# Nanobody variants against a four helix bundle protein

The target is a four helix bundle protein from Bacteria candidate phyla.

Target sequence: MDNTAFKRQLISRAFTFARNVIKLVDDFPSKRAAWVIADQLLRSATSIGANIMEAQAASSRKDFINFLNHALKSANETKFWLALAKDIAPRKREEIEKLLKEVDELARILGSSVKSLKKT

Starting nanobody, numbered sequentially along the chain: EVQLVESGGGVVQPGGSLRLSCAASGFTLDDYIMYWYRQAAGIERELIASIYVPGDTDYVDSVKGRFTISRDNSENTMYLQMNSLRAEDTGLYYCAKEKPDAPASGERRPSDMDVWGQGTLVTVSS

Folding the sequences together gives this model.
Amino acid sequence: MDNTAFKRQLISRAFTFARNVIKLVDDFPSKRAAWVIADQLLRSATSIGANIMEAQAASSRKDFINFLNHALKSANETKFWLALAKDIAPRKREEIEKLLKEVDELARILGSSVKSLKKT
Amino acid sequence: EVQLVESGGGVVQPGGSLRLSCAASGFTLDDYIMYWYRQAAGIERELIASIYVPGDTDYVDSVKGRFTISRDNSENTMYLQMNSLRAEDTGLYYCAKEKPDAPASGERRPSDMDVWGQGTLVTVSS
Repeated sequence: MDNTAFKRQLISRAFTFARNVIKLVDDFPSKRAAWVIADQLLRSATSIGANIMEAQAASSRKDFINFLNHALKSANETKFWLALAKDIAPRKREEIEKLLKEVDELARILGSSVKSLKKT
Repeated sequence: EVQLVESGGGVVQPGGSLRLSCAASGFTLDDYIMYWYRQAAGIERELIASIYVPGDTDYVDSVKGRFTISRDNSENTMYLQMNSLRAEDTGLYYCAKEKPDAPASGERRPSDMDVWGQGTLVTVSS
């Protein structure tokens, strides 16, 4: 599989993931803790795809790896906020578990990509 | 119930055009990478076009410049505009949706699809 298809597939998954997080937080309960978690979750979740998109425009291998590593960090942060979201919005537990599975897959692919690129 | 229904196939002369439709129900088409495959008699299904999220497209070399994949999110429908048709384009055309648990990245084979349409036949005859 060439680099173009790899990036397009990964961007597709990250974009849909972010869209689903947006839908999730729209249904959070109206209380202060939920607002704080929603804000952090939205920021970290959307940053995954944004950094993968910026990697497409990277001018060097170092910059490319750096953007993917930032996406990986954002994916790991998103796992933390999603885990907390289960306590905040227990009625959304099933949806949150699906999102946790997806972000774990994104993190696995990003981590593998960064590791492979640093070897060479 | 998740379904894909193709339509728009038919008989056309070489150099002609057809527009295929793939109507989706039971899921939001714009949330997934969607594909067109074609199958000539006695041959395995061949991936010919992909539409990614949020909208990039990719084509096999044999159709590049002649076919255009697109979607209309308001109708939850994907299209394949086929121009400058050739005899070798004859075949059964399928739209497909990848499995929710397909790897986030990797080569996509027919086994990575969870929903297929029934196919619509395109015949290009001289």

All structures and binding outcomes here are computational predictions, and none has been measured.

(1) The predicted effect of p.Pro54Trp in CDR2 together with p.Pro103Glu in CDR3 is to weaken binding greatly. In the starting design, which serves as the template, Pro54 rests on target Phe15 and Pro103 forms a backbone hydrogen bond with target Arg13. The candidate cannot be placed reliably on the target, and the effects of its two mutations cannot be separated.

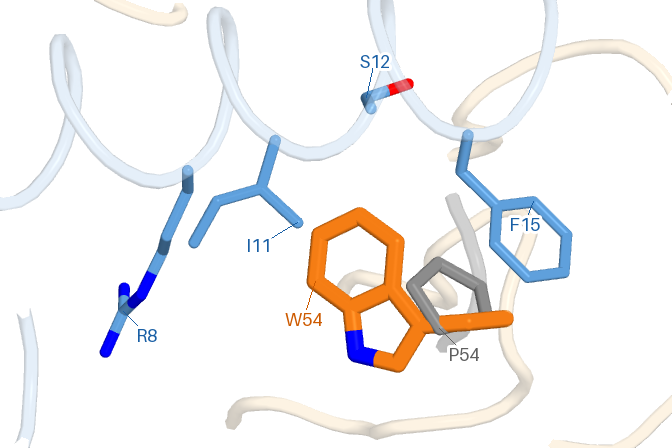
Mutation p.Pro54Trp near target Arg8, Ile11, Ser12 and Phe15, with the old side chain gray, the new one orange and target residues blue. These views use one predicted model apiece and draw its polar contacts as dashes; the description keeps to bonds found in a majority of the models.

(2) The binder with p.Tyr52Val in CDR2 is predicted to fall far short of the template. Tyr52 lies against target Arg8 and Gln9, whereas the valine candidate has no dependable bound model. A short, branched side chain probably cannot replace the ring's broad contact with these long polar residues.

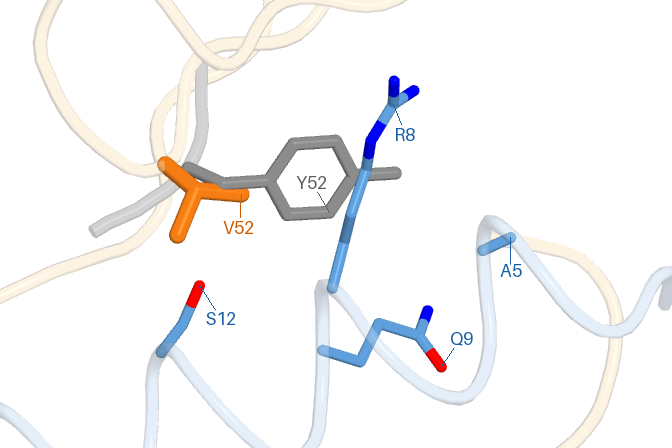
Mutation p.Tyr52Val, overlaid on the template's pose, near target Ala5, Arg8, Gln9 and Ser12.

(3) Here p.Ala104Phe in CDR3 raises predicted binding, and the candidate becomes the template. Alanine touches target Arg13 and Glu105, while phenylalanine reaches Phe6, Gln9, Leu10, Arg13 and Ile109. Binder Ser105 trades its contact with target Phe6 for a backbone hydrogen bond to Gln9. Covering this largely hydrophobic patch appears to outweigh the losses, which include backbone bonds from binder positions 103 and 104 to target Arg13 and Glu105, respectively.

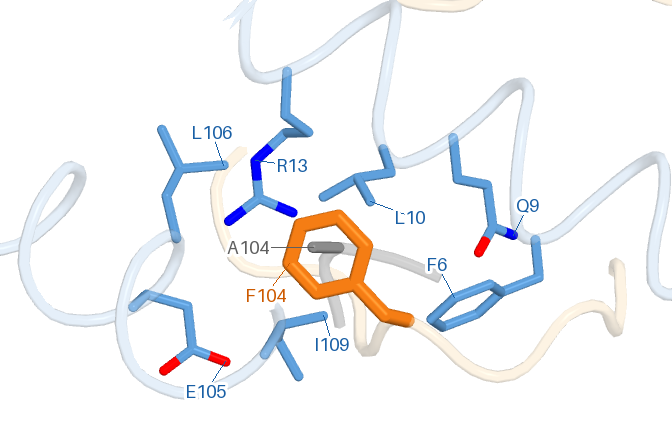
Mutation p.Ala104Phe, with the earlier binder overlaid on the candidate's pose, near target Phe6, Leu10, Arg13 and Ile109.

(4) With p.Val53Thr in CDR2, the binder is expected to hold the target more loosely, so valine stays. Threonine retains the backbone hydrogen bond to target Ser12 and the contact with Phe15, but no longer packs against Ser12. The two side chains are similar in size, which suggests that a hydroxyl suits this site less well than a methyl group.

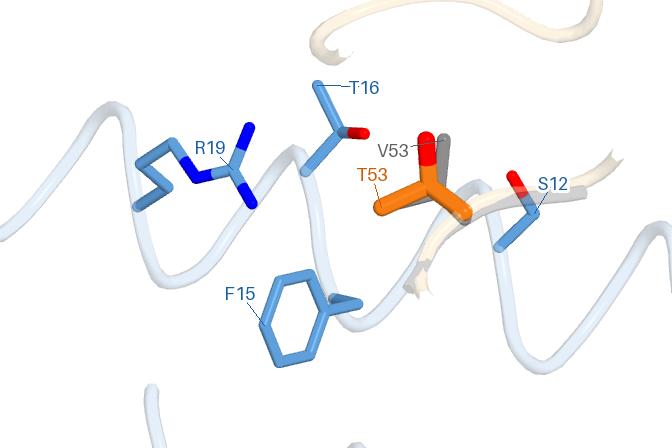
Mutation p.Val53Thr near target Ser12, Phe15, Thr16 and Arg19.

(5) Following p.Pro54His, the modelled complex is far less stable. Proline offers a nonpolar surface to target Phe15, and the more polar imidazole may fit poorly there. With no reliable pose for the candidate, the cause remains uncertain.

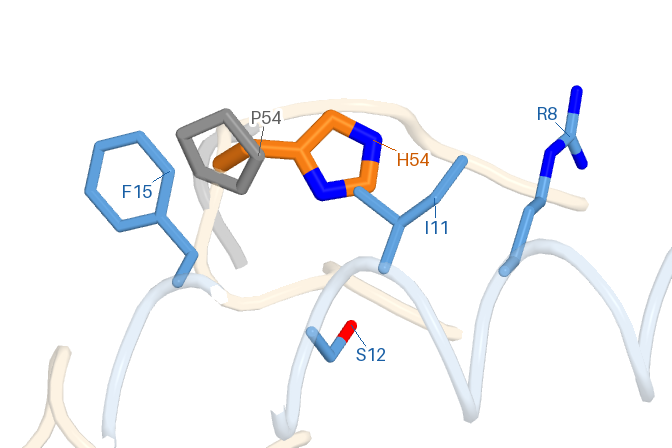
Mutation p.Pro54His, overlaid on the template's pose, near target Arg8, Ile11, Ser12 and Phe15.

(6) The expectation is that p.Tyr52Asp weakens binding severely. In this template Tyr52 packs against target Arg8. Aspartate could in principle pair with that arginine, but no convincing complex emerges, suggesting that opposite charge is no substitute for the aromatic surface.

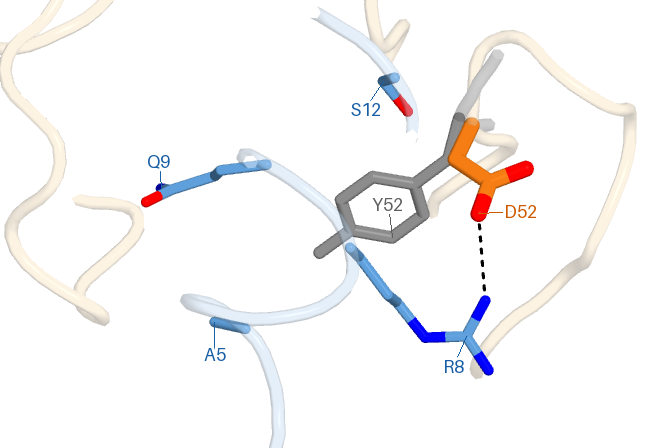
Mutation p.Tyr52Asp near target Ala5, Arg8, Gln9 and Ser12.

(7) The computed effect of p.Asp58Ser in CDR2 is to leave binding about as it is, and the template is retained. Serine only grazes target Arg8, so the salt bridge disappears, as does binder Thr57's backbone hydrogen bond to that residue. Asp58 also sits near target Asp2, however, and relief of that repulsion may offset the losses.

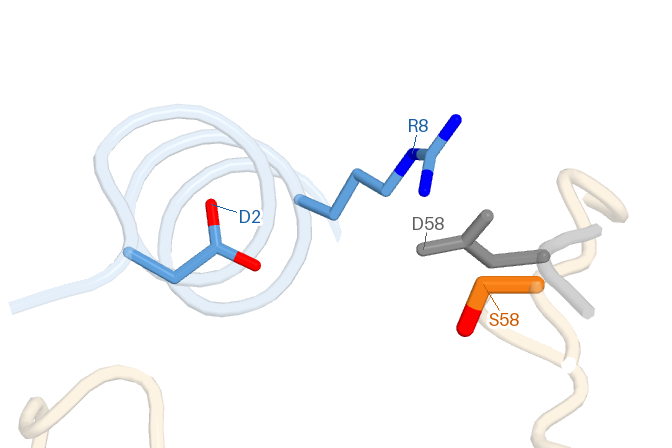
Mutation p.Asp58Ser near target Asp2 and Arg8.

(8) The binder with p.Pro54Leu is predicted to outbind the template and replaces it. Leucine keeps the contact with target Phe15 and adds Ile11, although binder Asp56 loses its salt bridge to target Arg8. A flexible aliphatic side chain seems to cover this hydrophobic part of the helix better than compact proline or polar histidine.

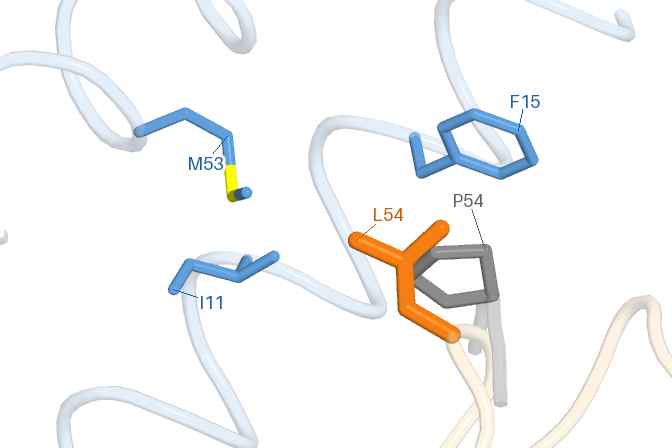
Mutation p.Pro54Leu near target Ile11, Phe15 and Met53.

(9) Here p.Arg108Ile in CDR3 lowers predicted binding and is not kept. Arg108 lies along target Gln9, close to the like charge of target Arg13. Isoleucine removes that repulsion but scarcely reaches Gln9. The lost packing apparently matters more than either the charge relief or the new contacts of binder Phe104 with target Glu105 and Leu106.

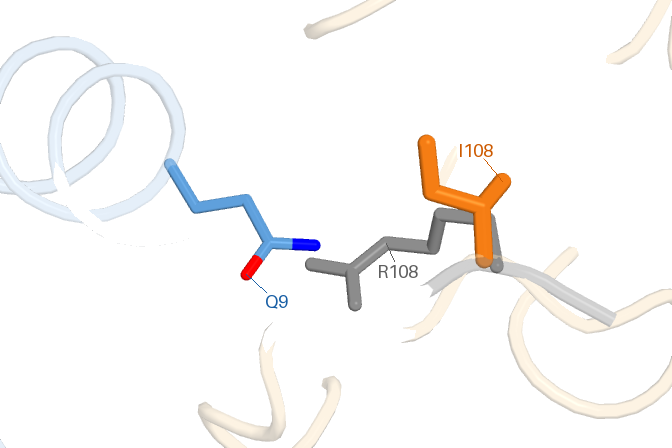
Mutation p.Arg108Ile near target Gln9.

(10) Once p.Val53Phe and p.Arg108Val are introduced, the binder is predicted to bind far more loosely. The template's Val53 fits against target Ser12 and Phe15, and its Arg108 against Gln9. The candidate gives no trustworthy structure, and this pair alone cannot show whether added bulk at one site or shorter reach at the other is responsible.

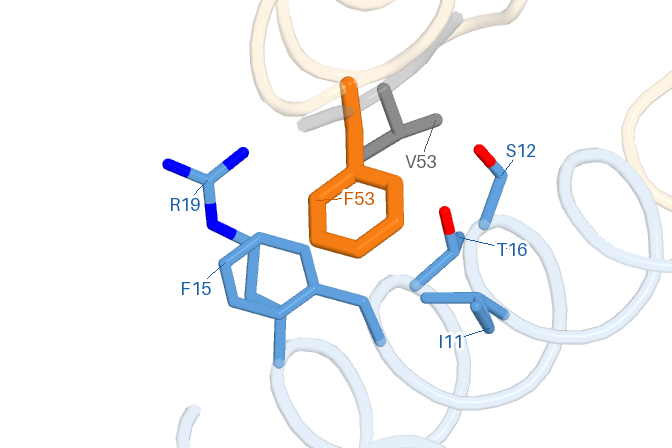
Mutation p.Val53Phe of the double mutant near target Ile11, Ser12, Phe15, Thr16 and Arg19.

(11) Following p.Phe104Ile, the modelled complex is about equally stable, so the template keeps phenylalanine. Isoleucine still contacts target Leu10, Arg13 and Ile109, but exchanges Phe6 and Gln9 for Glu102, Glu105 and Leu106, with a backbone hydrogen bond to Glu105. Binder Ser105 regains target Phe6, while binder Arg108 leaves Gln9. The patch seems to accept different hydrophobic shapes.

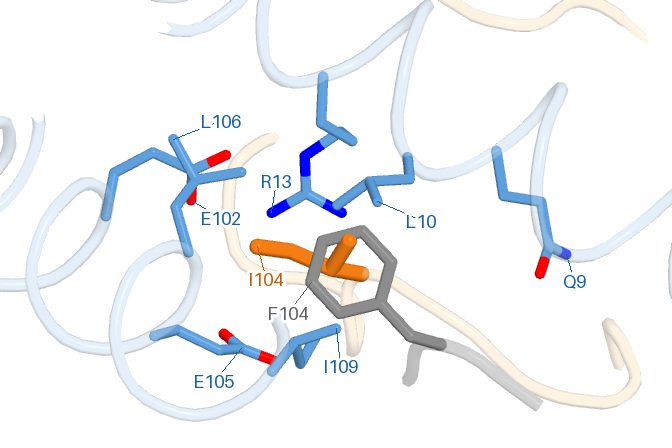
Mutation p.Phe104Ile near target Leu10, Arg13, Glu102, Glu105, Leu106 and Ile109.

(12) The expectation is that p.Val53Phe alone weakens binding greatly. No reliable pose is found, as in candidate 10, so this mutation is sufficient for a large loss. Valine sits close enough to target Ser12 to form a backbone hydrogen bond, which probably leaves too little room for a phenyl ring.

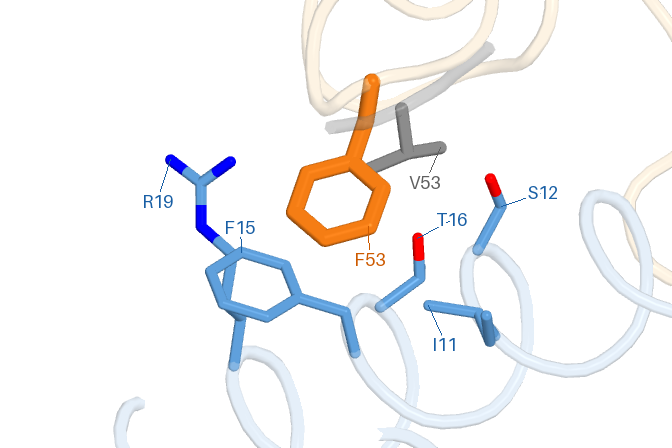
Mutation p.Val53Phe near target Ile11, Ser12, Phe15, Thr16 and Arg19.

(13) The joint effect of p.Phe104Leu and p.Ser105Asn is to strengthen predicted binding, and both enter the template. Leucine preserves packing with target Gln9, Leu10, Arg13 and Ile109 but gives up Phe6. Asparagine keeps serine's backbone hydrogen bond to target Gln9, and binder Glu107 gains another. The loop may settle better around Gln9, although neither mutation can be credited separately.

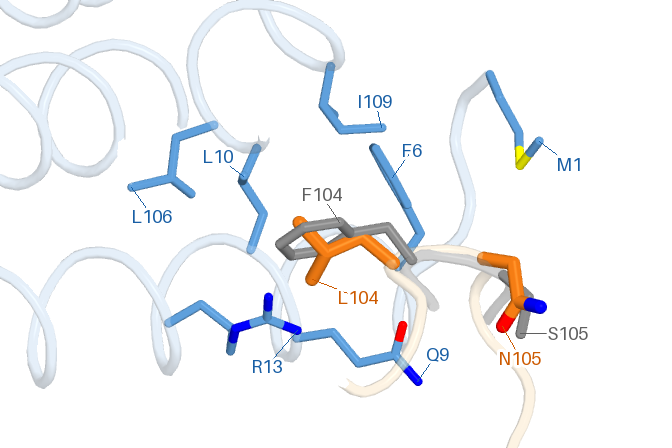
Mutations p.Phe104Leu and p.Ser105Asn near target Phe6, Gln9, Leu10, Arg13 and Ile109.

(14) The binder with p.Tyr52Leu is computed to underperform the template by a wide margin. Tyrosine contacts target Arg8 and Gln9, while leucine, like valine and aspartate, yields no credible bound arrangement. Hydrophobicity alone thus seems insufficient, and the flat ring, its reach or its hydroxyl may be needed.

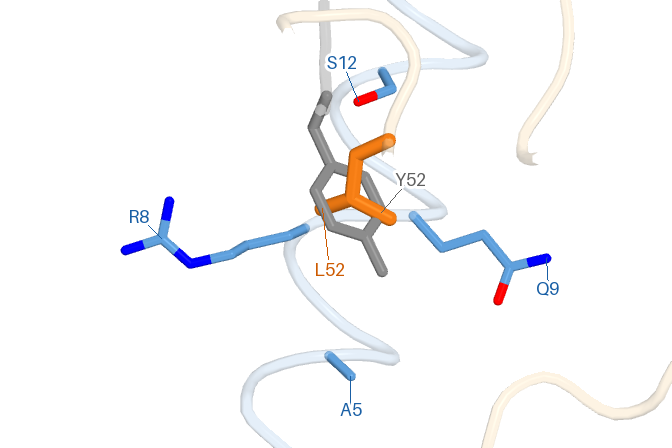
Mutation p.Tyr52Leu near target Ala5, Arg8, Gln9 and Ser12.

(15) Here p.Gly106Ser in CDR3 sharply lowers predicted binding. Glycine forms a backbone hydrogen bond with target Gln9, whereas serine merely brushes Ala5. Binder Glu107 and Arg108 also lose their contacts with Gln9. Glycine probably permits a turn or a close approach that even a small side chain disturbs.

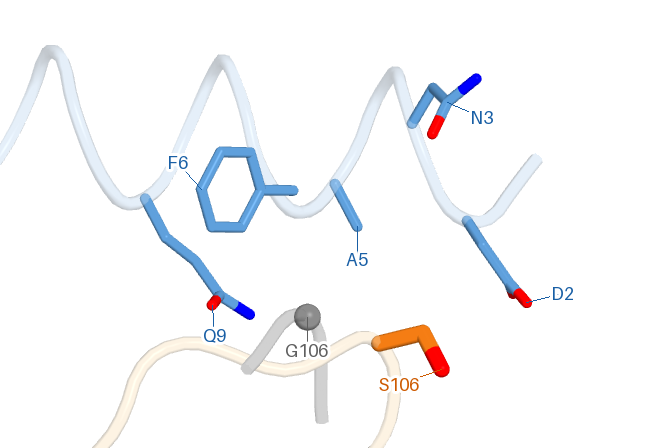
Mutation p.Gly106Ser near target Asp2, Asn3, Ala5, Phe6 and Gln9.

(16) With p.Thr57Val in CDR2 and p.Leu104Gly in CDR3, the binder is expected to bind far more loosely. Position 57 keeps its backbone hydrogen bond to target Arg8, but Gly104 hardly meets the patch that leucine covers. Binder Pro100 loses its backbone bond to target Arg13, and binder Asn105 and Arg108 lose contacts with Gln9, although Arg108 gains a salt bridge to target Asp2. These changes are consistent with a loosened CDR3, but neither mutation is tested alone.

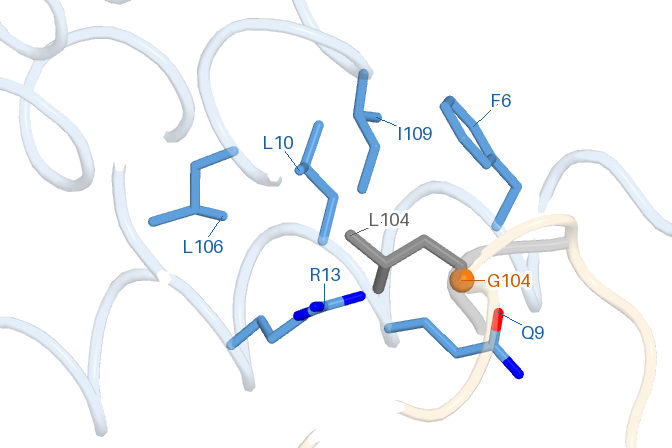
Mutation p.Leu104Gly near target Phe6, Gln9, Leu10, Arg13, Leu106 and Ile109.

The best design overall is candidate 13, which carries p.Pro54Leu, p.Ala104Leu and p.Ser105Asn relative to the start and is predicted to bind far more strongly than it.

Final sequence: EVQLVESGGGVVQPGGSLRLSCAASGFTLDDYIMYWYRQAAGIERELIASIYVLGDTDYVDSVKGRFTISRDNSENTMYLQMNSLRAEDTGLYYCAKEKPDAPLNGERRPSDMDVWGQGTLVTVSS

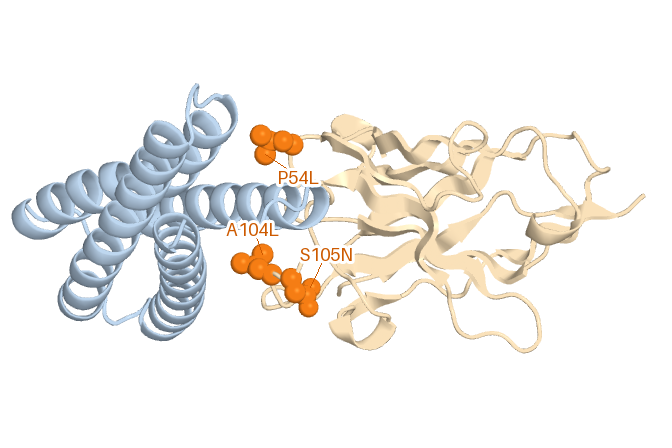
The whole final complex, with the target pale blue, the binder pale orange and side chains that differ from the start as orange spheres.

The predictions favor a binder that covers two hydrophobic patches on the target's helices. Leucine suits binder position 54, where it meets target Ile11, Phe15 and Met53 in the final model, while histidine is disfavored. Position 104 calls for a substantial nonpolar side chain against target Leu10, Arg13 and Ile109. Phenylalanine and isoleucine perform similarly, and leucine paired with binder Asn105 does best.

Between the patches, the models favor keeping binder Tyr52 against target Arg8 and Gln9, and small, nonpolar Val53 against Ser12 and Phe15. Target Gln9 takes backbone hydrogen bonds from binder residues 105 to 107, with glycine preferred at 106, and packs against the binder's long Arg108. In CDR1, Asp30 and Asp31 form salt bridges with target Arg19, and Asp31 also with Lys23, though neither is varied. The charge on binder Asp58 appears dispensable. The predictions argue against replacing Tyr52 with smaller nonaromatic residues, adding bulk or polarity at 53, adding a side chain at 106, and shortening Arg108 merely to remove a like charge.